User: My starting design is a nanobody against a Lactuca protein, the bifunctional inhibitor/plant lipid transfer protein/seed storage helical domain-containing protein.

Target: MNVPYVYGIAMILFGTLLLVKTQGGITSLYCDIEKLIPCLQYGDPAVRPPSRDSECCINIREQEPCLCMFWRDPEFQEEFDTPGALRVARFCRITLPNAAICG

Starting design: QVQLQESGGGLVQAGGSLRLSCAASGSIADVSSATWYRQAPGKQREWVATMLRSGATGYASSVEGRFTLSRDNAKNTVYLQMNSLKPEDTAVYYCNLNKEGVKYWGQGTQVTVSS

The two are predicted to dock like this:
């Protein structure tokens, strides 16, 4: 039994369904916008940029496959078109969602 | 064109509570995020907490469990309830709102926590 299989079974048993990385895709049940809230701090240029080991960078890298789903939600779309979002993308080395990518 | 006014700061003993208010001159119903920052003398400004339009919240680890964000759209006001205050919470607290891609800032309110 490999690790991805064990994770999937364990998460179902606790009443939460988490996205298990498998060949073929990732489901929306793993996606959690609240993980990205610490990244909003970088909208203020007086705050130090995120380090690679910051909560923001760790979480946005984990959530990177979900960013298009978040971008399509009108509640969150404005936050991706900001100087702070560009700063996060640069320092965390992720690609921001946009219409060309998320179509 | 949105003006923000923070209030509710002051001097309080360690272990005490304060509620900060961020009153906006216009509607906050369409604000995408509301954020509190703080800055102590000689230190860089640091993030305290953010609330999204959905009501989802996030907190800096140094304040989680002690501080609570809320808002009242009818009063165009965002609140920061600060409980179990510590001397290291002493700072000027700033409110920031993101409305239609534009960030608006207040002038700050001083919080001083004595030991």
């Amino acid at each position: 039994m490999n690790v991805p299989y064990v994770y999937g079974i364990a998460m179902i048993l606790f009443g939460t369904l988490l996205l298990v990385k498998t060949q073929g895709g990732i489901t929306s049940l793993y996606c959690d916008i609240e993980k990205l809230i610490p990244c909003l701090q970088y909208g203020d240029p007086a705050v130090r940029p995120p380090s690679r080991d910051s909560e923001c960078c760790i979480n946005i890298r984990e959530q990177e496959p979900c960013l298009c789903m978040f971008w399509r939600d009108p509640e969150f779309q404005e936050e991706f078109d900001t100087p702070g979002a560009l700063r996060v993308a640069r320092f965390c080395r992720i690609t921001l969602p946009n219409a060309a990518i998320c179509g | 064109q949105v003006q923000l006014q923070e209030s509710g700061g002051g001097l309080v003993q360690a272990g005490g509570s304060l509620r900060l208010s961020c009153a906006a001159s216009g509607s906050i119903a369409d604000v995408s995020s509301a954020t509190w920052y703080r800055q102590a003398p000689g230190k860089q400004r640091e993030w305290v907490a953010t609330m999204l339009r959905s009501g989802a919240t996030g907190y800096a680890s140094s304040v989680e469990g002690r501080f609570t964000l809320s808002r009242d759209n009818a009063k165009n006001t965002v609140y920061l309830q600060m409980n179990s205050l510590k001397p290291e919470d002493t700072a000027v607290y700033y409110c920031n709102l993101n409305k239609e891609g534009v960030k608006y800032w207040g002038q700050g309110t001083q919080v001083t926590v004595s030991s």

How does it sit on the target?

Expert: The structures and outcomes here all come from evaluating computer-modelled interfaces, and none is measured. Numbering runs sequentially along each chain, with no antibody scheme.

The binder's CDR2 rests Thr50 and Leu52 on a hydrophobic patch made of target Ile37, Leu40 and Phe76. Nearby, binder Ala56 lies against target Glu34. Binder Ser32 and Ser33 in CDR1, Arg53 and Ser54 in CDR2, and Asn98 in CDR3 meet an acidic cluster, target Glu75, Glu78 and Glu79. The framework also takes part, with Tyr37, Gln44, Arg45, Trp47 and Trp105 lining the target stretch from Pro38 to Arg48.

Each variant makes a replacement in the best binder so far, the incumbent, and is compared with it.

User: Does Leu52Ile render the binder less effective at binding the target?

Expert: No, it is predicted to be far more effective, and this variant becomes the incumbent. In CDR2, Leu52 lies against target Ile37 and Phe76, whereas Ile52 meets target Ile33 and Ile37. The backbone of binder Gly101 also gains a hydrogen bond to target Glu78. Isoleucine is just as large but branches closer to the backbone, a shape that may fit this helical surface better.

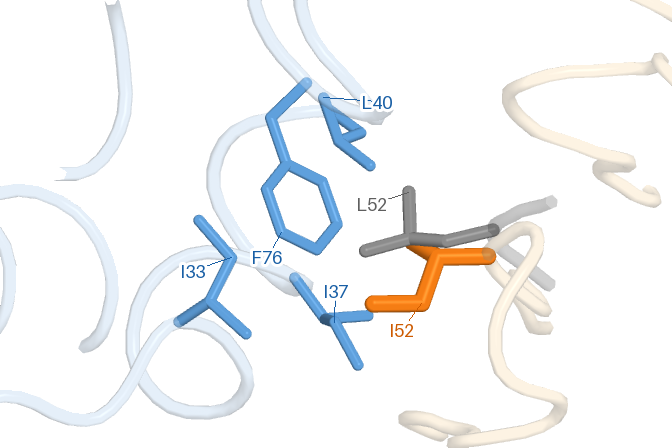
Leu52Ile, with the old side chain in gray, the new one in orange, and target Ile33, Ile37, Leu40 and Phe76 in blue. In every panel, a dashed line is a polar contact in that particular model; a bond that most other predictions lack is treated as absent in the text.

User: Is this binder improved by Asn98Asp?

Expert: It appears not; predicted binding worsens. Asn98 in CDR3 hydrogen-bonds to target Glu79, while aspartate puts a negative charge beside that glutamate. Repulsion may also explain why binder Ser33 loses its bond to target Glu79, and the backbones of binder Glu100 and Gly101 lose theirs to target Glu78.

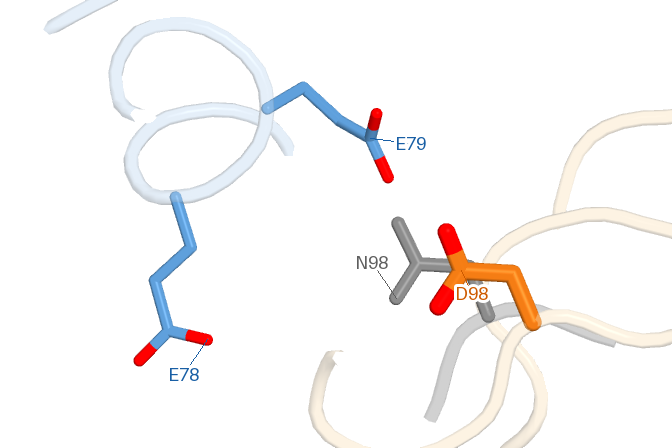
Asn98Asp beside target Glu78 and Glu79.

User: Does the Lys103Ser variant still hold onto the target as well as before?

Expert: No, it is expected to hold on less well. Lys103 in CDR3 rests against target Gly43, while serine, probably too short, finds no lasting contact. Hydrogen bonds from binder Ser33, Asn98 and the Glu100 backbone to the acidic cluster disappear too.

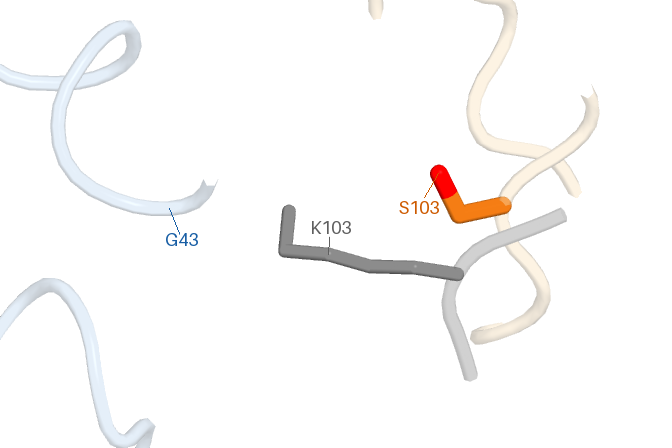
Lys103Ser with target Gly43.

User: Would swapping the incumbent for the Ile52Lys variant improve our hit?

Expert: No, the prediction is a large setback. Ile52 nestles against target Ile33 and Ile37, but the lysine variant has no reliable modelled placement, so its contacts cannot be read. Burying a charge against hydrophobic side chains is a plausible cause.

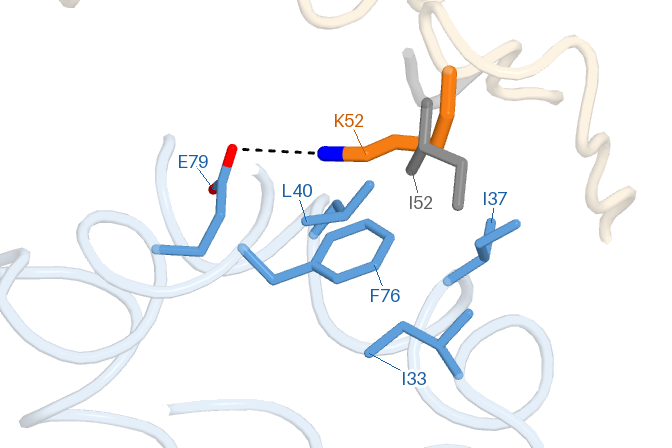
Ile52Lys with target Ile33, Ile37, Leu40, Phe76 and Glu79.

User: Would Ser32Pro likely compromise the binder's hold on the target?

Expert: Yes, the computed hold weakens. In the incumbent's CDR1, Ser32 hydrogen-bonds to target Glu79. Proline only grazes target Glu78 and Glu79, and the backbone bonds from binder Glu100 and Gly101 to target Glu78 are lost. Proline cannot donate a hydrogen bond, which probably makes it a poor partner for these acids.

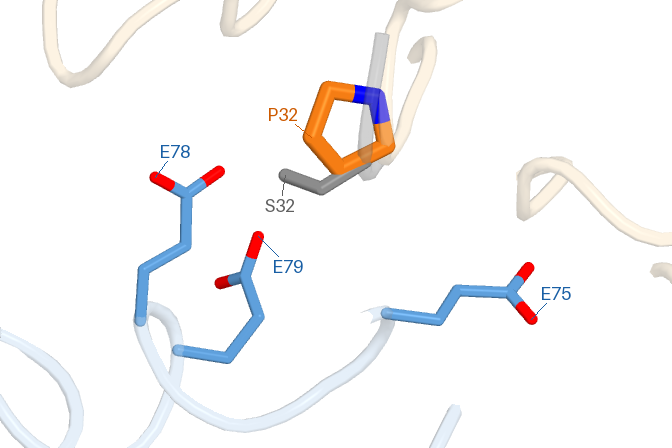
Ser32Pro with target Glu75, Glu78 and Glu79.

User: Following Ala56Asn, how does the binder compare with the incumbent?

Expert: It is predicted to bind worse. Ala56 in CDR2 touches target Glu34, and asparagine keeps that contact while adding a hydrogen bond to it. The contacts do not explain the decline, and they show that an extra bond need not bring a gain.

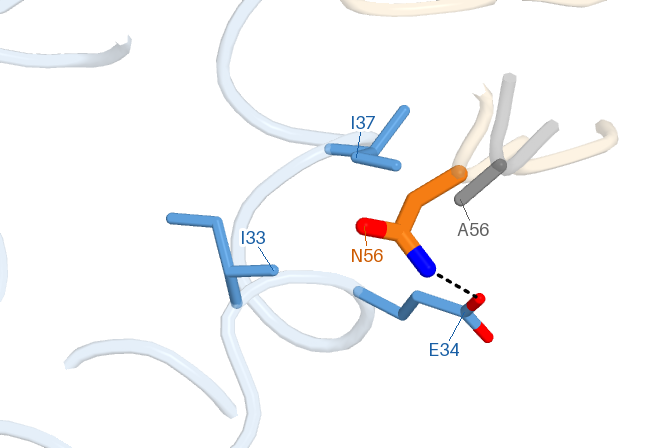
Ala56Asn near target Ile33, Glu34 and Ile37.

User: Does Thr50Ser make the binder less effective?

Expert: No, the predictions make it more effective, so Ser50 joins Ile52 in the incumbent. Thr50 contacts target Ile37 and Leu40, and serine keeps only Leu40. However, binder Ser33 now leans on target Leu40 too, and binder Tyr37 hydrogen-bonds to that leucine's backbone. Removing a methyl group may let the surrounding surface settle closer.

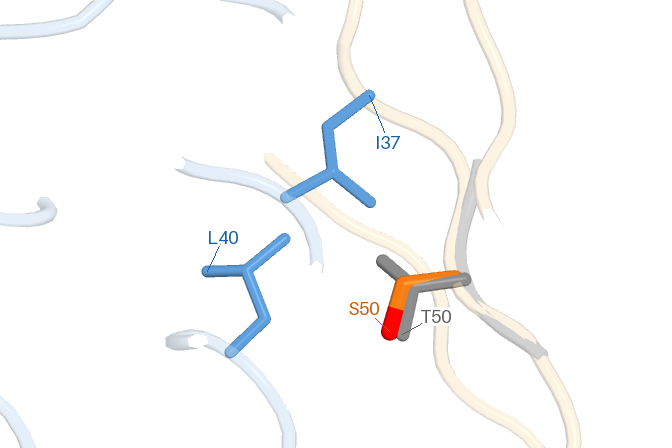
Thr50Ser with target Ile37 and Leu40.

User: Is the binder improved by Ala56Leu?

Expert: It appears not; modelled binding worsens. Leucine gives up alanine's contact with target Glu34 and merely brushes target Ile33 and Ile37. Binder Tyr37 loses its bond to the backbone of target Leu40, and binder Gly101 its bond to target Glu78. With a polar and a hydrophobic replacement both faring worse, size looks like the problem.

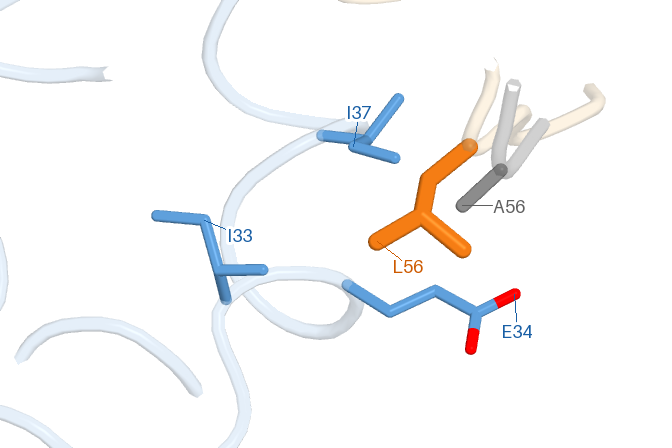
Ala56Leu near target Ile33, Glu34 and Ile37.

User: Does the Ser50Trp variant hold on as well as before?

Expert: No, it is predicted to hold on far less well. Ser50 sits against target Leu40, and with tryptophan no trustworthy arrangement of the complex emerges. Since serine also outperforms threonine, this spot probably has too little room for a bulky ring.

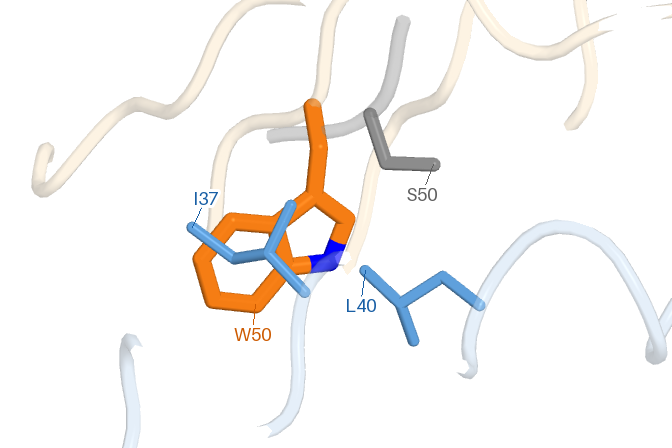
Ser50Trp with target Ile37 and Leu40.

User: Would trading the incumbent for the Gly58Leu variant improve our hit?

Expert: No, it is a major computed setback. Gly58 in CDR2 only skims target Ile37, and leucine leaves the binder's placement uncertain. There may be no space for this side chain, or the backbone may need glycine's flexibility.

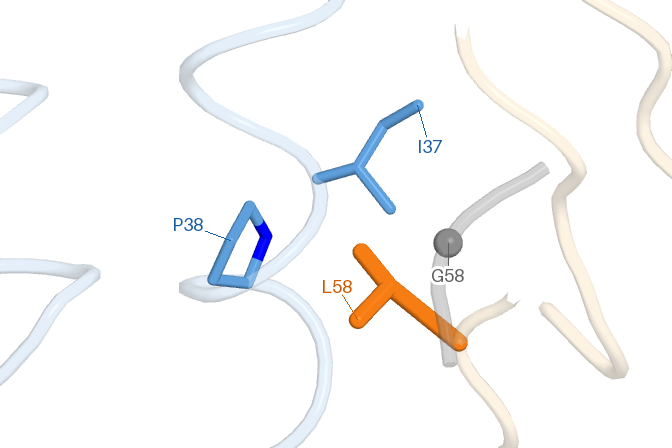
Gly58Leu near target Ile37 and Pro38.

User: Would Ser32Lys likely compromise the hold?

Expert: Unlikely; the hold is predicted to tighten, and Lys32 is carried forward with Ser50 and Ile52. Where serine hydrogen-bonds to target Glu79, lysine forms salt bridges with both Glu78 and Glu79. Its reach and positive charge seem well matched to the cluster.

Elsewhere, binder Arg53 gains a salt bridge to target Glu75, and binder Lys103 a hydrogen bond to the backbone of target Gly43. In exchange, binder Ser33 lets go of target Leu40 and Glu79, and binder Tyr37 of the Leu40 backbone.

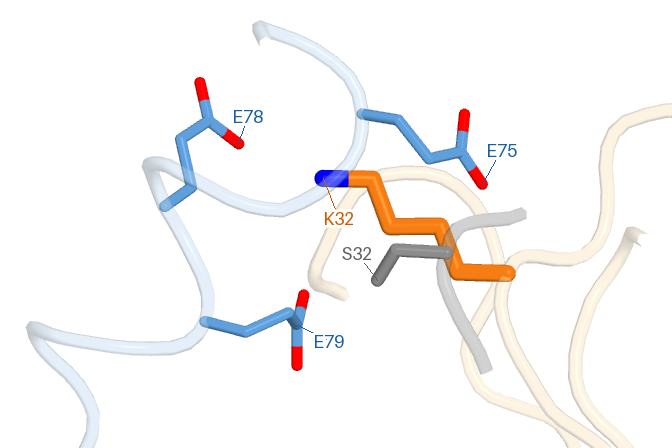
Ser32Lys with target Glu75, Glu78 and Glu79.

User: Following Tyr59Arg, how does binding compare with the incumbent's?

Expert: It is comparable in the predictions, so the incumbent stays. Tyr59 in CDR2 hardly reaches target Glu55, and arginine finds no consistent partner. Binder Gln44 trades its bond to the backbone of target Ala46 for contact with target Arg48. Position 59 seems peripheral.

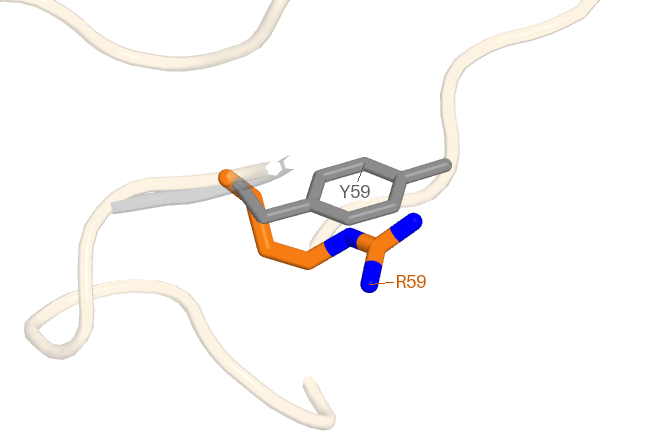
Tyr59Arg, with no target residue near enough to be drawn.

User: Does Thr57Tyr render the binder less effective?

Expert: Yes, it is expected to be much less effective. Thr57 in CDR2 makes only glancing contact with target Ile37, and the tyrosine variant cannot be placed with confidence. The contacts give no clear cause, though the ring might crowd the helix or distort the binder's loop.

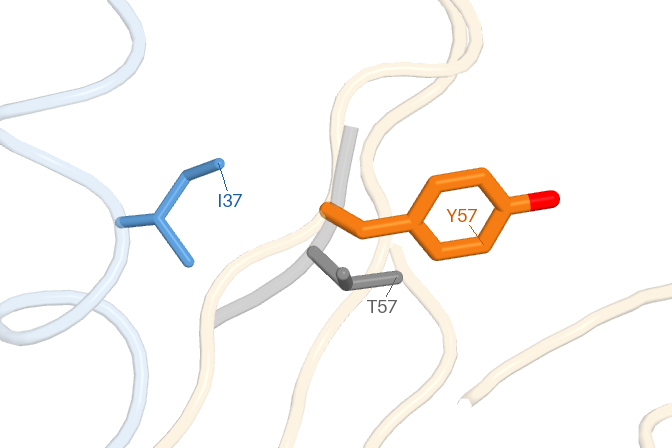
Thr57Tyr near target Ile37.

User: Is this binder improved by Asn98Lys?

Expert: It appears not; predicted binding is about the same, and Asn98 stays. Its hydrogen bond to target Glu79 becomes a salt bridge, and binder Lys32 gains a bond to the backbone of target Glu75. Meanwhile, binder Gln44 parts from target Ala46, and binder Ser50 from target Leu40. These changes may cancel out. Both asparagine and lysine can donate hydrogen bonds to glutamate, which charged aspartate cannot.

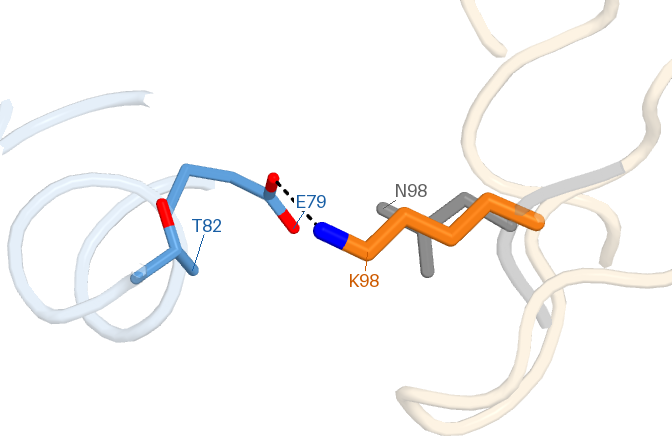
Asn98Lys beside target Glu79 and Thr82.

User: Does the Tyr59Asn variant still hold onto the target as well?

Expert: Yes, about as well in the modelling, which leaves the incumbent in place. Tyrosine's faint touch on target Glu55 goes, and asparagine makes no stable contact in its stead. As with arginine, this suggests that the position contributes little.

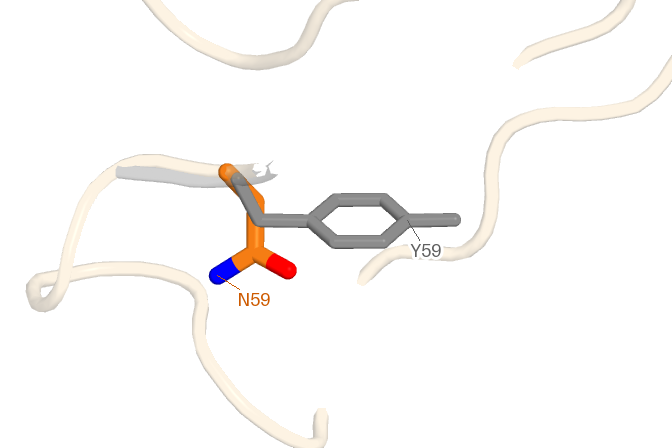
Tyr59Asn, with no target residue close enough to show.

User: Would swapping the incumbent for the Arg53Leu variant improve our hit?

Expert: No, it is a large predicted setback. Arg53 in CDR2 both lies against target Glu75 and forms a salt bridge with it. Leucine keeps the touch without the charge pairing, and binder Lys103 loses its bond to the backbone of target Gly43. Packing alone is apparently not enough here.

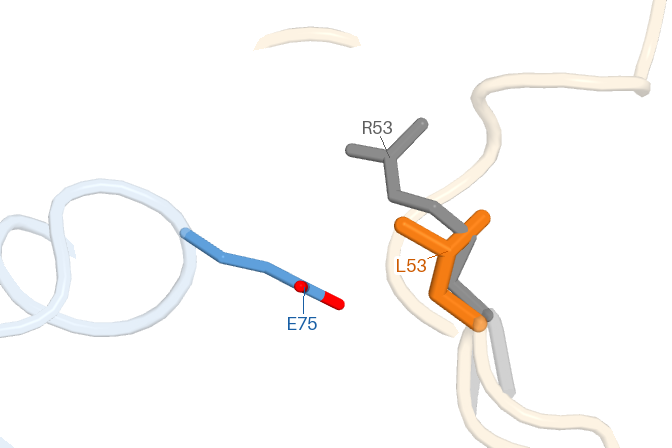
Arg53Leu with target Glu75.

User: Would Arg53Glu likely compromise the binder's hold?

Expert: Yes, severely, according to the predictions. The salt bridge gives way to a negative charge close to target Glu75, and binder Gln44 loses its bond to the backbone of target Ala46. Together with the leucine result, this suggests that positive charge matters at position 53.

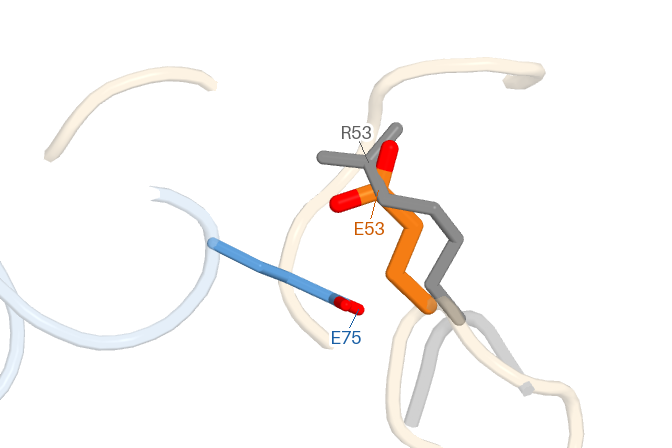
Arg53Glu with target Glu75.

User: After Ile52Val, how does the binder compare with the incumbent?

Expert: Its computed binding is worse. Both side chains rest on target Ile37. With valine, binder Ser54 gains a hydrogen bond to target Glu34, but binder Ser50 loses touch with target Leu40, and binder Gln44 with target Ala46. Valine has the same branching with one carbon fewer, so it may fill the patch less completely.

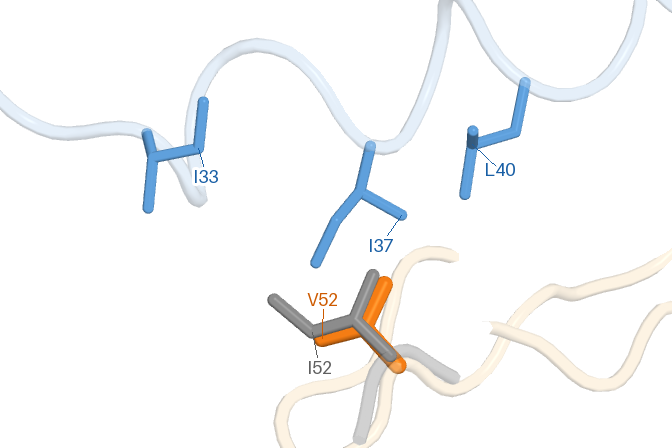
Ile52Val with target Ile33, Ile37 and Leu40.

User: Does Ala56Trp make the binder less effective?

Expert: Yes, it is predicted to be far less effective. Alanine fits against target Glu34, while the tryptophan variant yields no dependable binding arrangement. Following asparagine and leucine, this strengthens the inference that position 56 has room only for a small side chain.

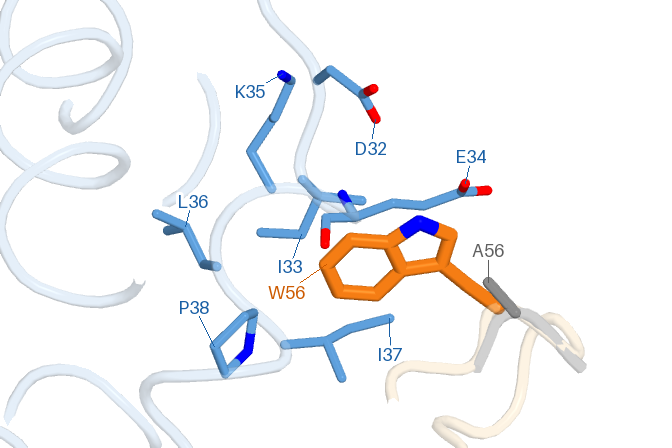
Ala56Trp laid onto the incumbent's pose, with target residues Asp32 through Pro38.

User: Which design is best overall, and what does this target want from a binder?

Expert: The best carries Ser32Lys/Thr50Ser/Leu52Ile. It is predicted to bind far better than the starting design, and its interface is modelled with confidence.

Final design: QVQLQESGGGLVQAGGSLRLSCAASGSIADVKSATWYRQAPGKQREWVASMIRSGATGYASSVEGRFTLSRDNAKNTVYLQMNSLKPEDTAVYYCNLNKEGVKYWGQGTQVTVSS

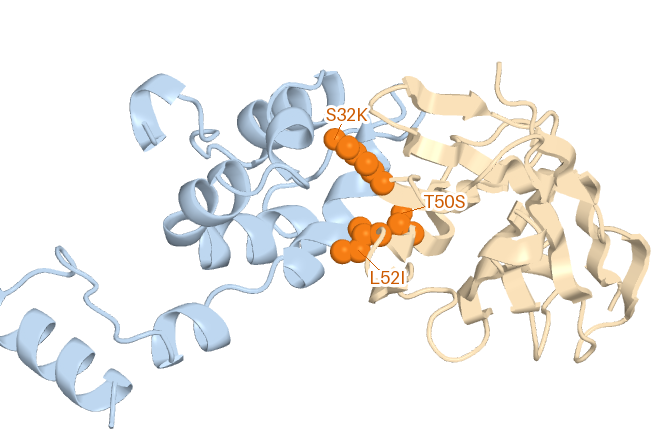
The whole final complex, with the target in pale blue, the binder in pale orange, and binder Lys32, Ser50 and Ile52 as orange spheres.

The predictions favor positive charge facing the target's acidic cluster, with binder Lys32 pairing with target Glu78 and Glu79, and binder Arg53 with target Glu75. At binder position 98, asparagine and lysine serve about equally. Over the hydrophobic patch they favor a precise fit, with binder Ile52 on target Ile37 and the binder's small Ser50 on target Leu40. They also prefer lysine to serine at binder position 103, beside target Gly43.

Binder framework residues Tyr37, Gln44, Arg45, Trp47 and Trp105 supply much of the remaining interface, including a salt bridge from Arg45 to target Asp44, though no variant tests them. Binder position 59 seems to matter little.

On the binder, the predictions argue against acidic side chains at 53 and 98, leucine at 53, proline at 32, and a charged or shorter side chain at 52. They also argue against added bulk at 50, 56, 57 and 58, where serine, alanine, threonine and glycine, respectively, fare better than every larger residue tried.